Q: The target is a host attachment protein from Paracoccaceae, possibly just one domain of it: MEKLGLGTWVLVADGRKALFLRSISDKLKPELELVSKHEIDNPPDREHASAPPGKRSGGMGRKGSGVEERDLHGLAEERFAQDLAERLYKLSHRGELARLVIAAPPATLGVLRKAMHPAVAEAVSQEIAKTLTGHDLPSIEALLEADLAKT
The starting design is a 65-residue minibinder: MSKEEERLLRLKNYMKSSEKNRRLMEKAVERARARGYTIADDIEKISFEELAILDKVFHEVFDEE

Predicted structure:
């Protein structure tokens, strides 16, 4: 059974929300503190909930417009993950990022891998392809404990 | 390919990963050239030796924001 280790950073993220957590224990059971939380407003279903069923052609019926709002939604999630990678590099640059565990859905992990500076990538000890952002901190601790036990 | 070469290819991907990173690496290129290094104009043609130089200079440029 693996442990996080004291001072390990844990990034719990999805396409619109991220929790930067830090391990405060060297025991097998994870104990995490929340250091920062980041979130963007990127609702994918606003147009679906609107009265007009349109093809995103808004007021003037912009037929033939280029990249549509769906692509802008995906770009916002990509940009958010790129911002997370920058935040990780800031920690690394200050000498504060020795070990990193990332829990995120596969799409977010993919963007993060491409956007990571080599120094950040070298600090990553484990990637967990799960969306944990909907859980409270005790639940995240329990879920991480279970995943770490699987080795 | 060596582990160092794999690391440097990751740096190349990092340089292309966002507009901000691209601008920071452009500053690193300008600084490296001012120090007398030859750095290819085309990012796709930058050699591993040049990437290693840029990584060191990038560390300095990042401090300055």
How does it sit on the target?

A: Every structure and binding outcome here is computed from modeled complexes, not measured. On binder helix 1, R7, R10 and L11 gather around target P118, and R7 forms a salt bridge with E122. Binder Y14 lies against target M116 and H117, while S17 touches A115 and makes a backbone hydrogen bond with Q82. From helix 2, K20 pairs with target E86. Helix 3 and the tail bring D55, F58, H59, F62 and D63 to a patch formed by target Y89, K90, H93 and H117. This design is the first incumbent, the best so far, on which each step builds.

Q: What comes of the binder replacements Y14→N/H59→L?

A: They are predicted to impair binding. Asparagine lacks the ring that rests on target M116 and H117, and leucine cannot reproduce the histidine's hydrogen bond to H93. Either loss could matter, but the variant has no reliable placement to inspect.

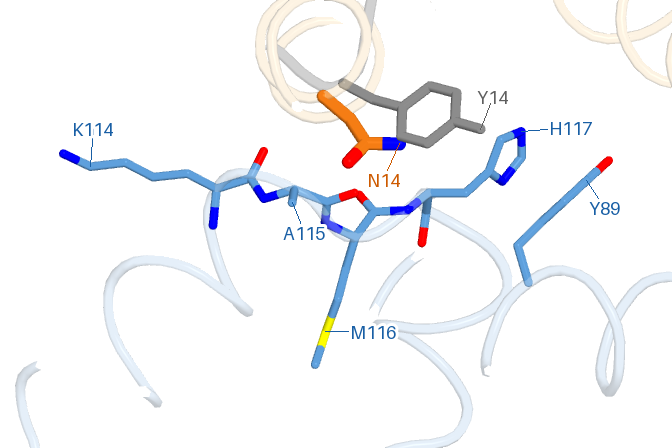
Y14→N laid onto the earlier pose near target M116 and H117, with the old side chain gray, the new one orange and target residues blue. In every panel, a dashed line is a polar contact in that particular model; the text follows the consensus of the predictions, so the two can differ.

Q: And N21→R/F62→S?

A: Predicted affinity falls. Binder N21 only grazes target A115, whereas F62 lies against Y89, K90 and H93. Losing that ring is a plausible cause, though the new contacts are uncertain.

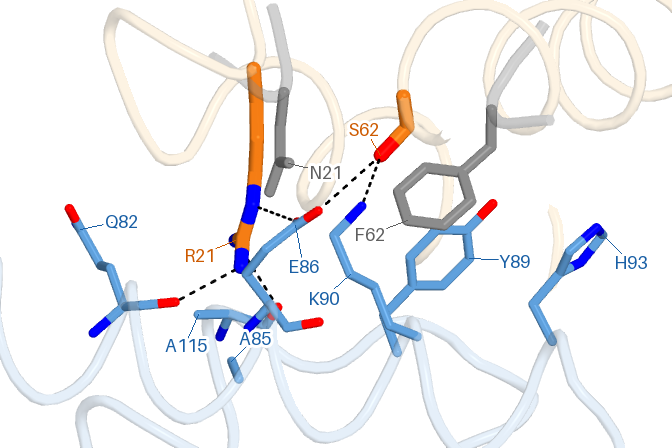
F62→S and N21→R with target Y89, K90, H93 and A115.

Q: What about R10→A/Y14→S?

A: It scores below the incumbent. Two large side chains that cover target M116, H117, P118 and A121 become small ones. The model finds no convincing fit, perhaps because too little packing surface remains.

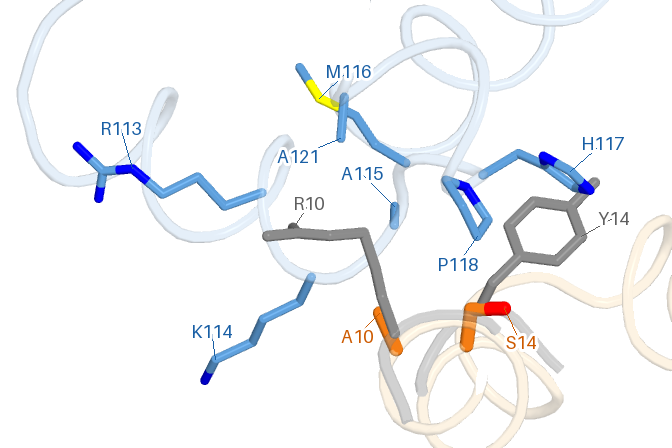
Y14→S and R10→A laid onto the earlier pose, beside target M116, H117, P118 and A121.

Q: How does Y14→I/K20→R/F58→W fare?

A: It is less likely to bind, by the model. Arginine keeps the charge that pairs with target E86, but isoleucine removes the ring beside M116, and tryptophan enlarges the one against Y89 and H117. Their effects cannot be separated, and the pose is unclear.

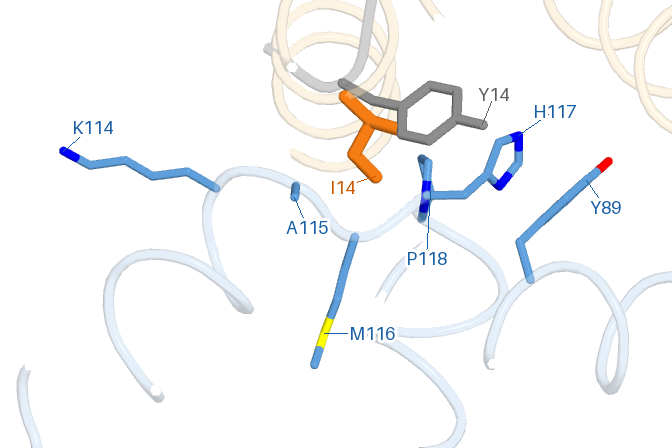
Y14→I laid onto the earlier pose, near target Y89, M116 and H117.

Q: What happens with S17→M/H59→I/D63→Y?

A: This step is predicted to diminish binding. Binder H59 and D63 both hydrogen-bond to target H93, and both are replaced, while a longer side chain arrives beside A115. Disturbing the H93 contacts may be costly, though no dependable complex confirms it.

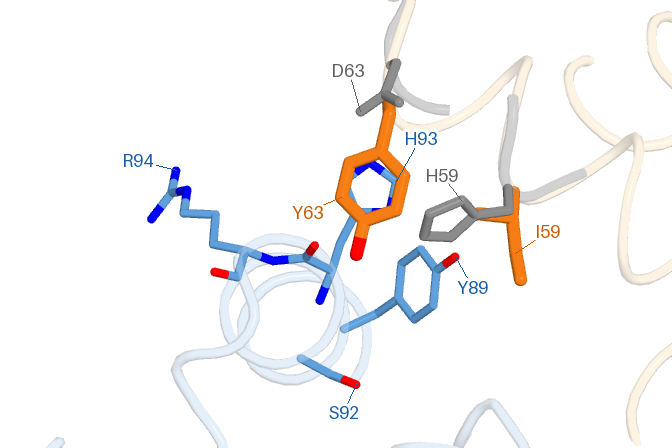
D63→Y and H59→I with target Y89 and H93.

Q: And L11→F/D63→L?

A: The pair scores below the incumbent. Binder L11 rests on target P118, and phenylalanine keeps that position hydrophobic, whereas leucine at 63 gives up the side-chain hydrogen bond to H93. The model cannot settle on a placement, and this step alone cannot assign blame.

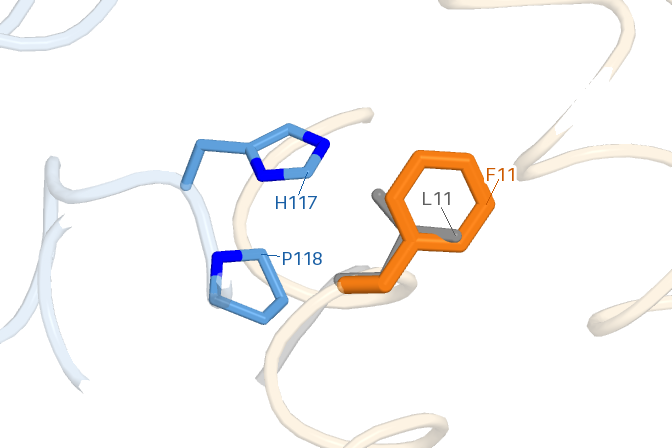
L11→F with target H117 and P118.

Q: What does S17→N/S18→N do?

A: It is predicted to improve binding and becomes the incumbent. Where S17 touches target A115, N17 hydrogen-bonds to that residue's backbone, plausibly because its amide reaches farther than serine's hydroxyl. Position 18 goes from brushing target Q82 to having no stable contact. Elsewhere, binder L11 gains contact with H117, and H59 a backbone hydrogen bond with H93. Neither replacement is tested alone, so they share the credit.

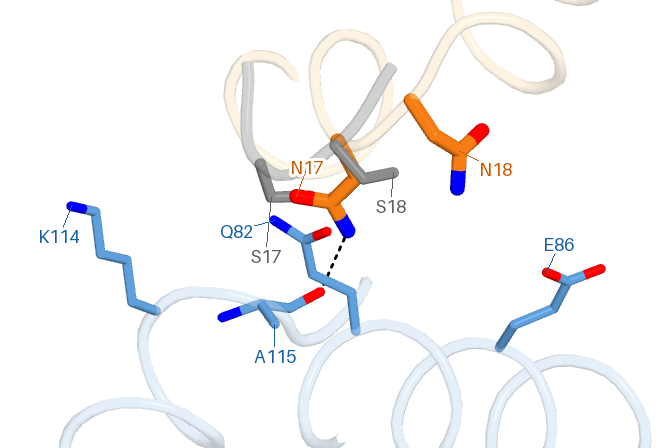
S17→N and S18→N with target Q82 and A115.

Q: What about K3→R alone?

A: Predicted affinity falls. Binder K3, early in helix 1, has no lasting contact with the target, and arginine preserves its charge, yet the placement becomes uncertain. The contacts do not explain this.

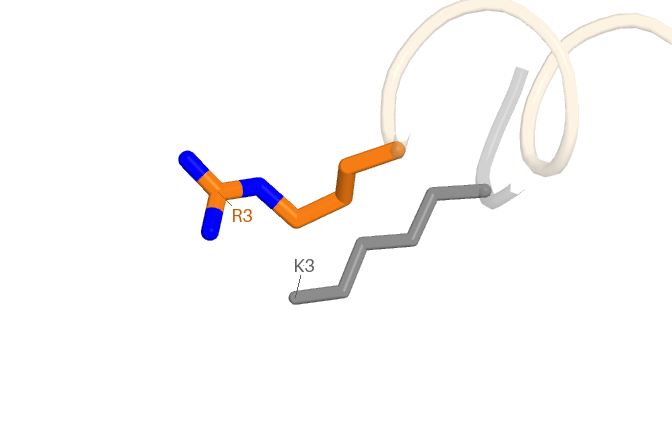
K3→R, with no target residue close enough to draw.

Q: How does L11→F/N13→D/F62→Y turn out?

A: It is predicted to impair binding. Side chains grow beside target P118 and Y89, and a negative charge appears where N13 skims K114. That charge might seem to suit a lysine, but without a trustworthy pose the cause stays open.

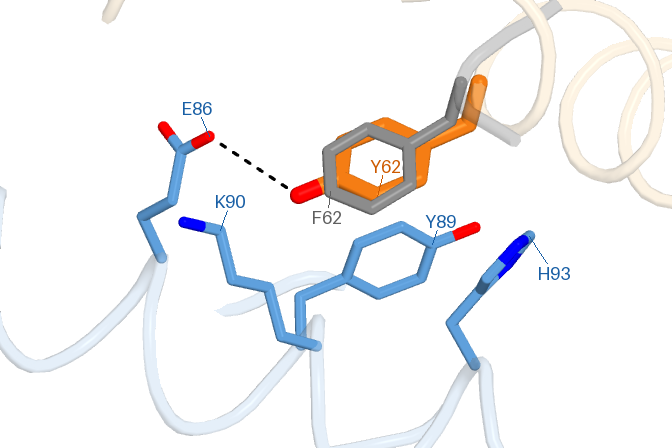
F62→Y with target E86, Y89, K90 and H93.

Q: And Y14→Q by itself?

A: Predicted affinity falls sharply. In the incumbent, the tyrosine nestles against target Y89, M116 and H117, and with glutamine no clear binding mode emerges. This single replacement suggests that a flexible amide cannot stand in for the broad ring.

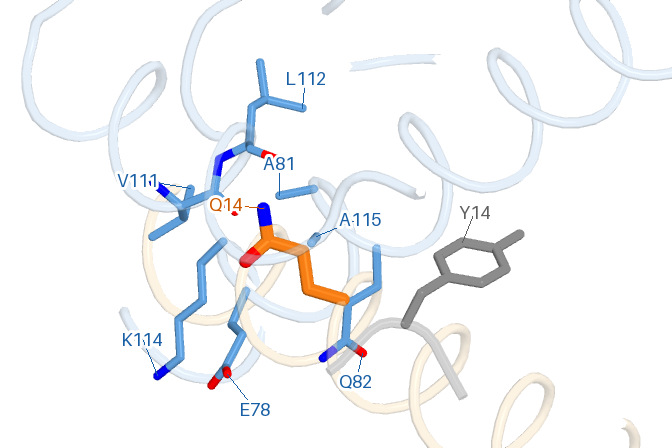
Y14→Q laid onto the earlier pose, with target Q82, K114 and A115.

Q: What comes of R7→K/Y14→F?

A: It scores far below the incumbent. Lysine keeps the charge facing target E122 but is shorter than arginine, and phenylalanine keeps the ring beside M116 but drops the hydroxyl. The model cannot place the variant firmly, so at least one of these modest differences seems to matter.

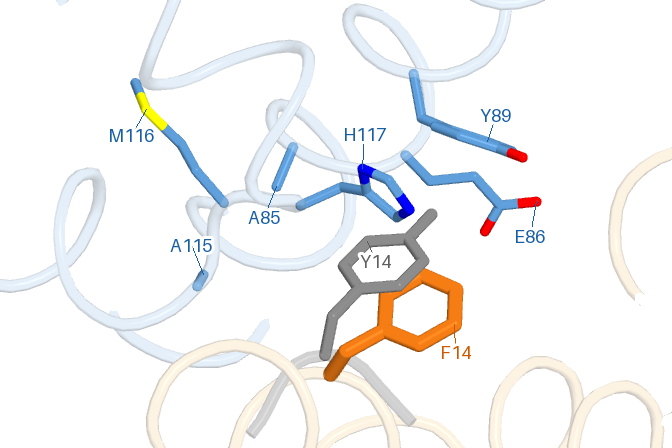
Y14→F laid onto the earlier pose, near target E86, Y89, M116 and H117.

Q: What about I46→Y/D55→E/F62→Y?

A: Predicted affinity rises, and all three are carried forward. Y62 keeps the ring's contacts with target Y89, K90 and H93, and now also touches and hydrogen-bonds to E86. Binder Y14 gains a hydrogen bond to E86 too. E55 gives up the aspartate's bond to target H117 for a glancing touch, and loop position 46 has no stable contact either way. Tyrosine hydroxyls are good donors to a carboxylate, which may explain the gain. Still, F62→Y also appears in an earlier losing step, so its companions matter.

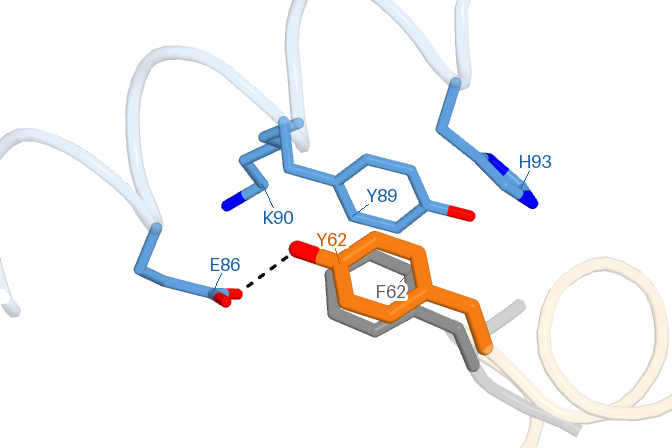
F62→Y beside target E86, Y89, K90 and H93.

Q: How does Y14→F/N17→T/Y62→M fare?

A: It is much less likely to bind, by the model. Both hydroxyls that bond to target E86 disappear, along with the ring at 62 and the amide that reaches the backbone of A115. Any of these losses could account for the poorly defined complex.

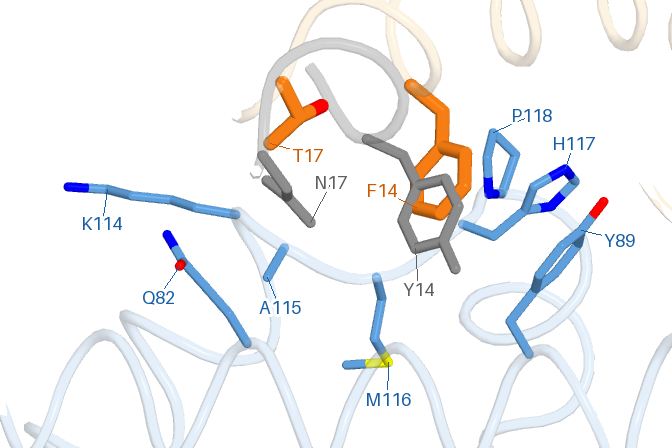
Y14→F and N17→T with target Q82, Y89, A115 and M116.

Q: And F58→M/D63→E?

A: This is predicted to diminish binding greatly. Binder F58 leans on target Y89, while D63 only brushes H93 in this incumbent. Methionine may be a poor substitute for ring-against-ring packing, but the replacements come together and the new contacts are unresolved.

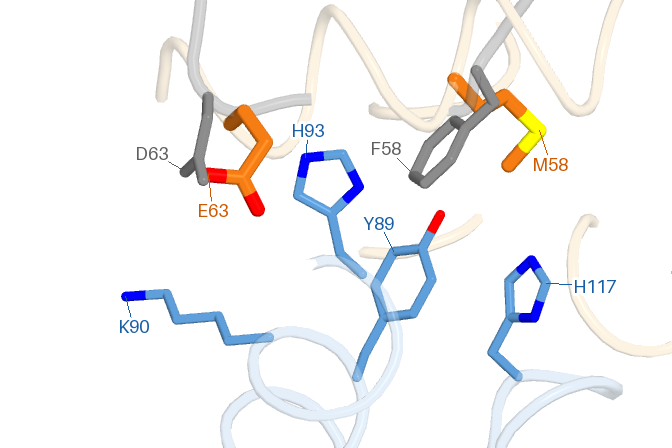
D63→E and F58→M with target Y89, H93 and H117.

Q: What does L11→F do on its own?

A: It is predicted to boost binding and joins the incumbent. Phenylalanine meets the same target residues as leucine, H117 and P118, and its flat face may fit their rings better. Binder N17 loses a backbone hydrogen bond with Q82 in the process. The two earlier losses involving L11→F may reflect its companions or the different designs it enters.

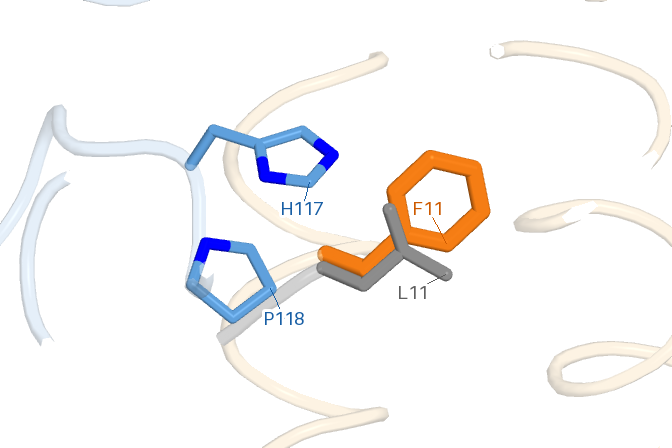
L11→F beside target H117 and P118.

Q: What happens with N17→S/K45→E/D63→S?

A: Predicted affinity falls steeply. Position 17 loses the amide that bonds to the backbone of target A115, and 63 loses the carboxylate that bonds to H93 in this incumbent. Those losses are plausible causes, but the pose is doubtful, and the charge reversal at loop position 45, outside the interface, could contribute.

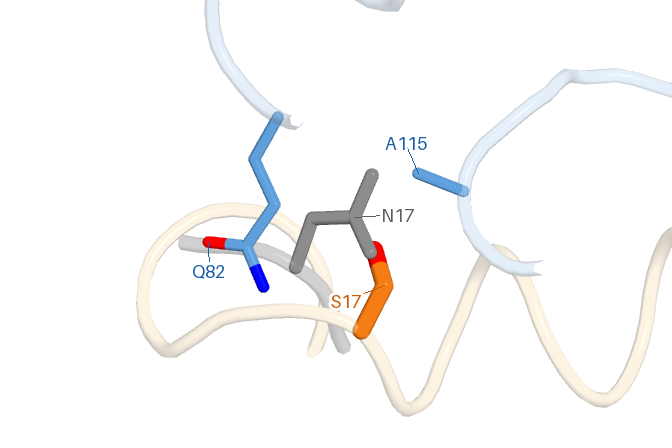
N17→S with target Q82 and A115.

Q: And L8→A/A40→S?

A: It scores above the incumbent and takes its place. Neither position 8 in helix 1 nor position 40 in a loop holds a contact with the target, before or after. Elsewhere, binder H59 gains a hydrogen bond to Y89, and Y62 loses contact with K90. The binder may settle a little differently, but direct contacts do not explain the gain.

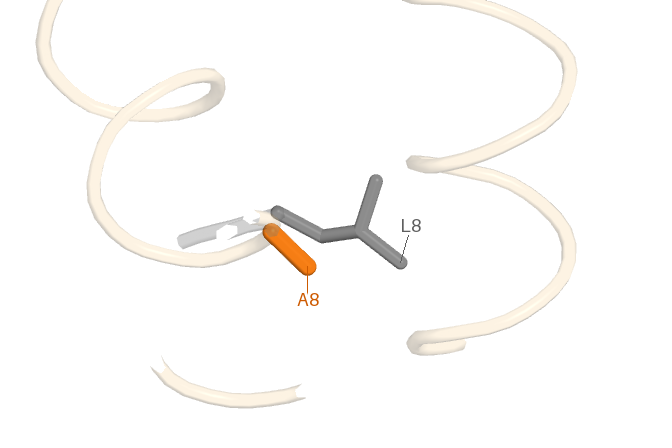
L8→A, with no target residue near enough to show.

Q: What about F11→M/Y14→W/N17→R?

A: It is predicted to impair binding severely, so the incumbent stays. Methionine removes the ring on target P118, tryptophan lacks the hydroxyl for E86, and arginine puts a long, charged chain where a compact amide meets A115. With no credible placement, none can be singled out.

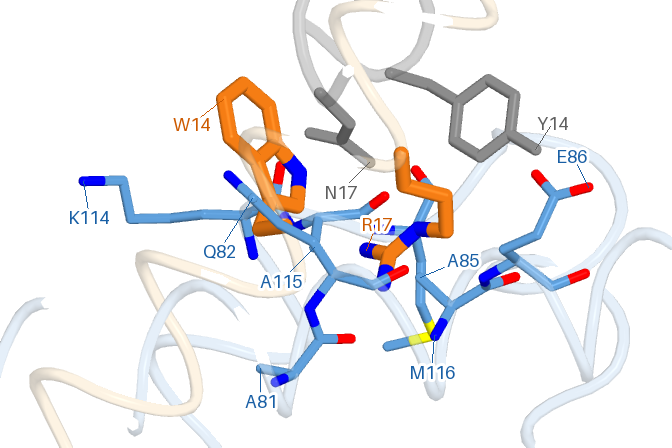
Y14→W and N17→R laid onto the earlier pose, near target Q82, E86, A115 and M116.

Q: Which design comes out best overall?

A: The one carrying L8→A/L11→F/S17→N/S18→N/A40→S/I46→Y/D55→E/F62→Y. It scores far above the start, and its interface is predicted with confidence. Its sequence is: MSKEEERALRFKNYMKNNEKNRRLMEKAVERARARGYTISDDIEKYSFEELAILEKVFHEVYDEE

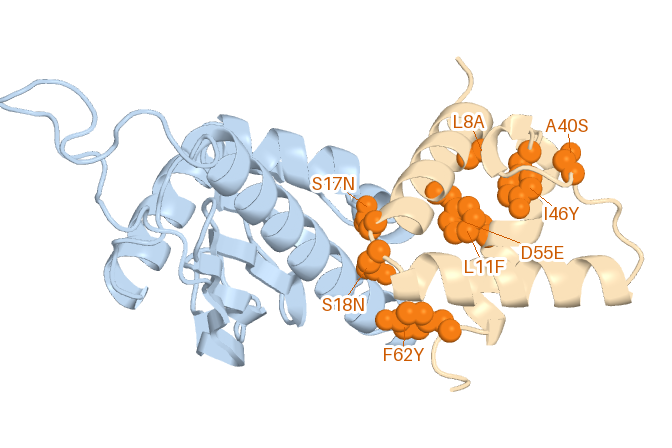
The whole final complex, with the target pale blue, the binder pale orange and side chains that differ from the start as orange spheres.

Q: So what does this target want from a binder?

A: The predictions favor aromatic packing across target Y89, H93 and M116 to P118, with polar contacts around it. Tyrosine at binder position 14 has the most consistent support, since every variant replacing it scores lower. It and Y62 each offer a ring for packing and a hydroxyl for target E86, which also pairs with binder K20. The favored design has phenylalanine at 11 against target H117 and P118, and at 58 against Y89.

Around those rings, binder N17 offers a short amide to the backbone of target A115. R7 pairs with target E122, R10 bonds to the backbone of R113 while lying along P118, and H59 and D63 meet H93. The predictions argue against shrinking the rings or stripping out these polar partners, even through conservative replacements, though most of that evidence comes from combined changes. They also caution against treating positions outside the interface as neutral, since replacements there move predicted affinity in both directions.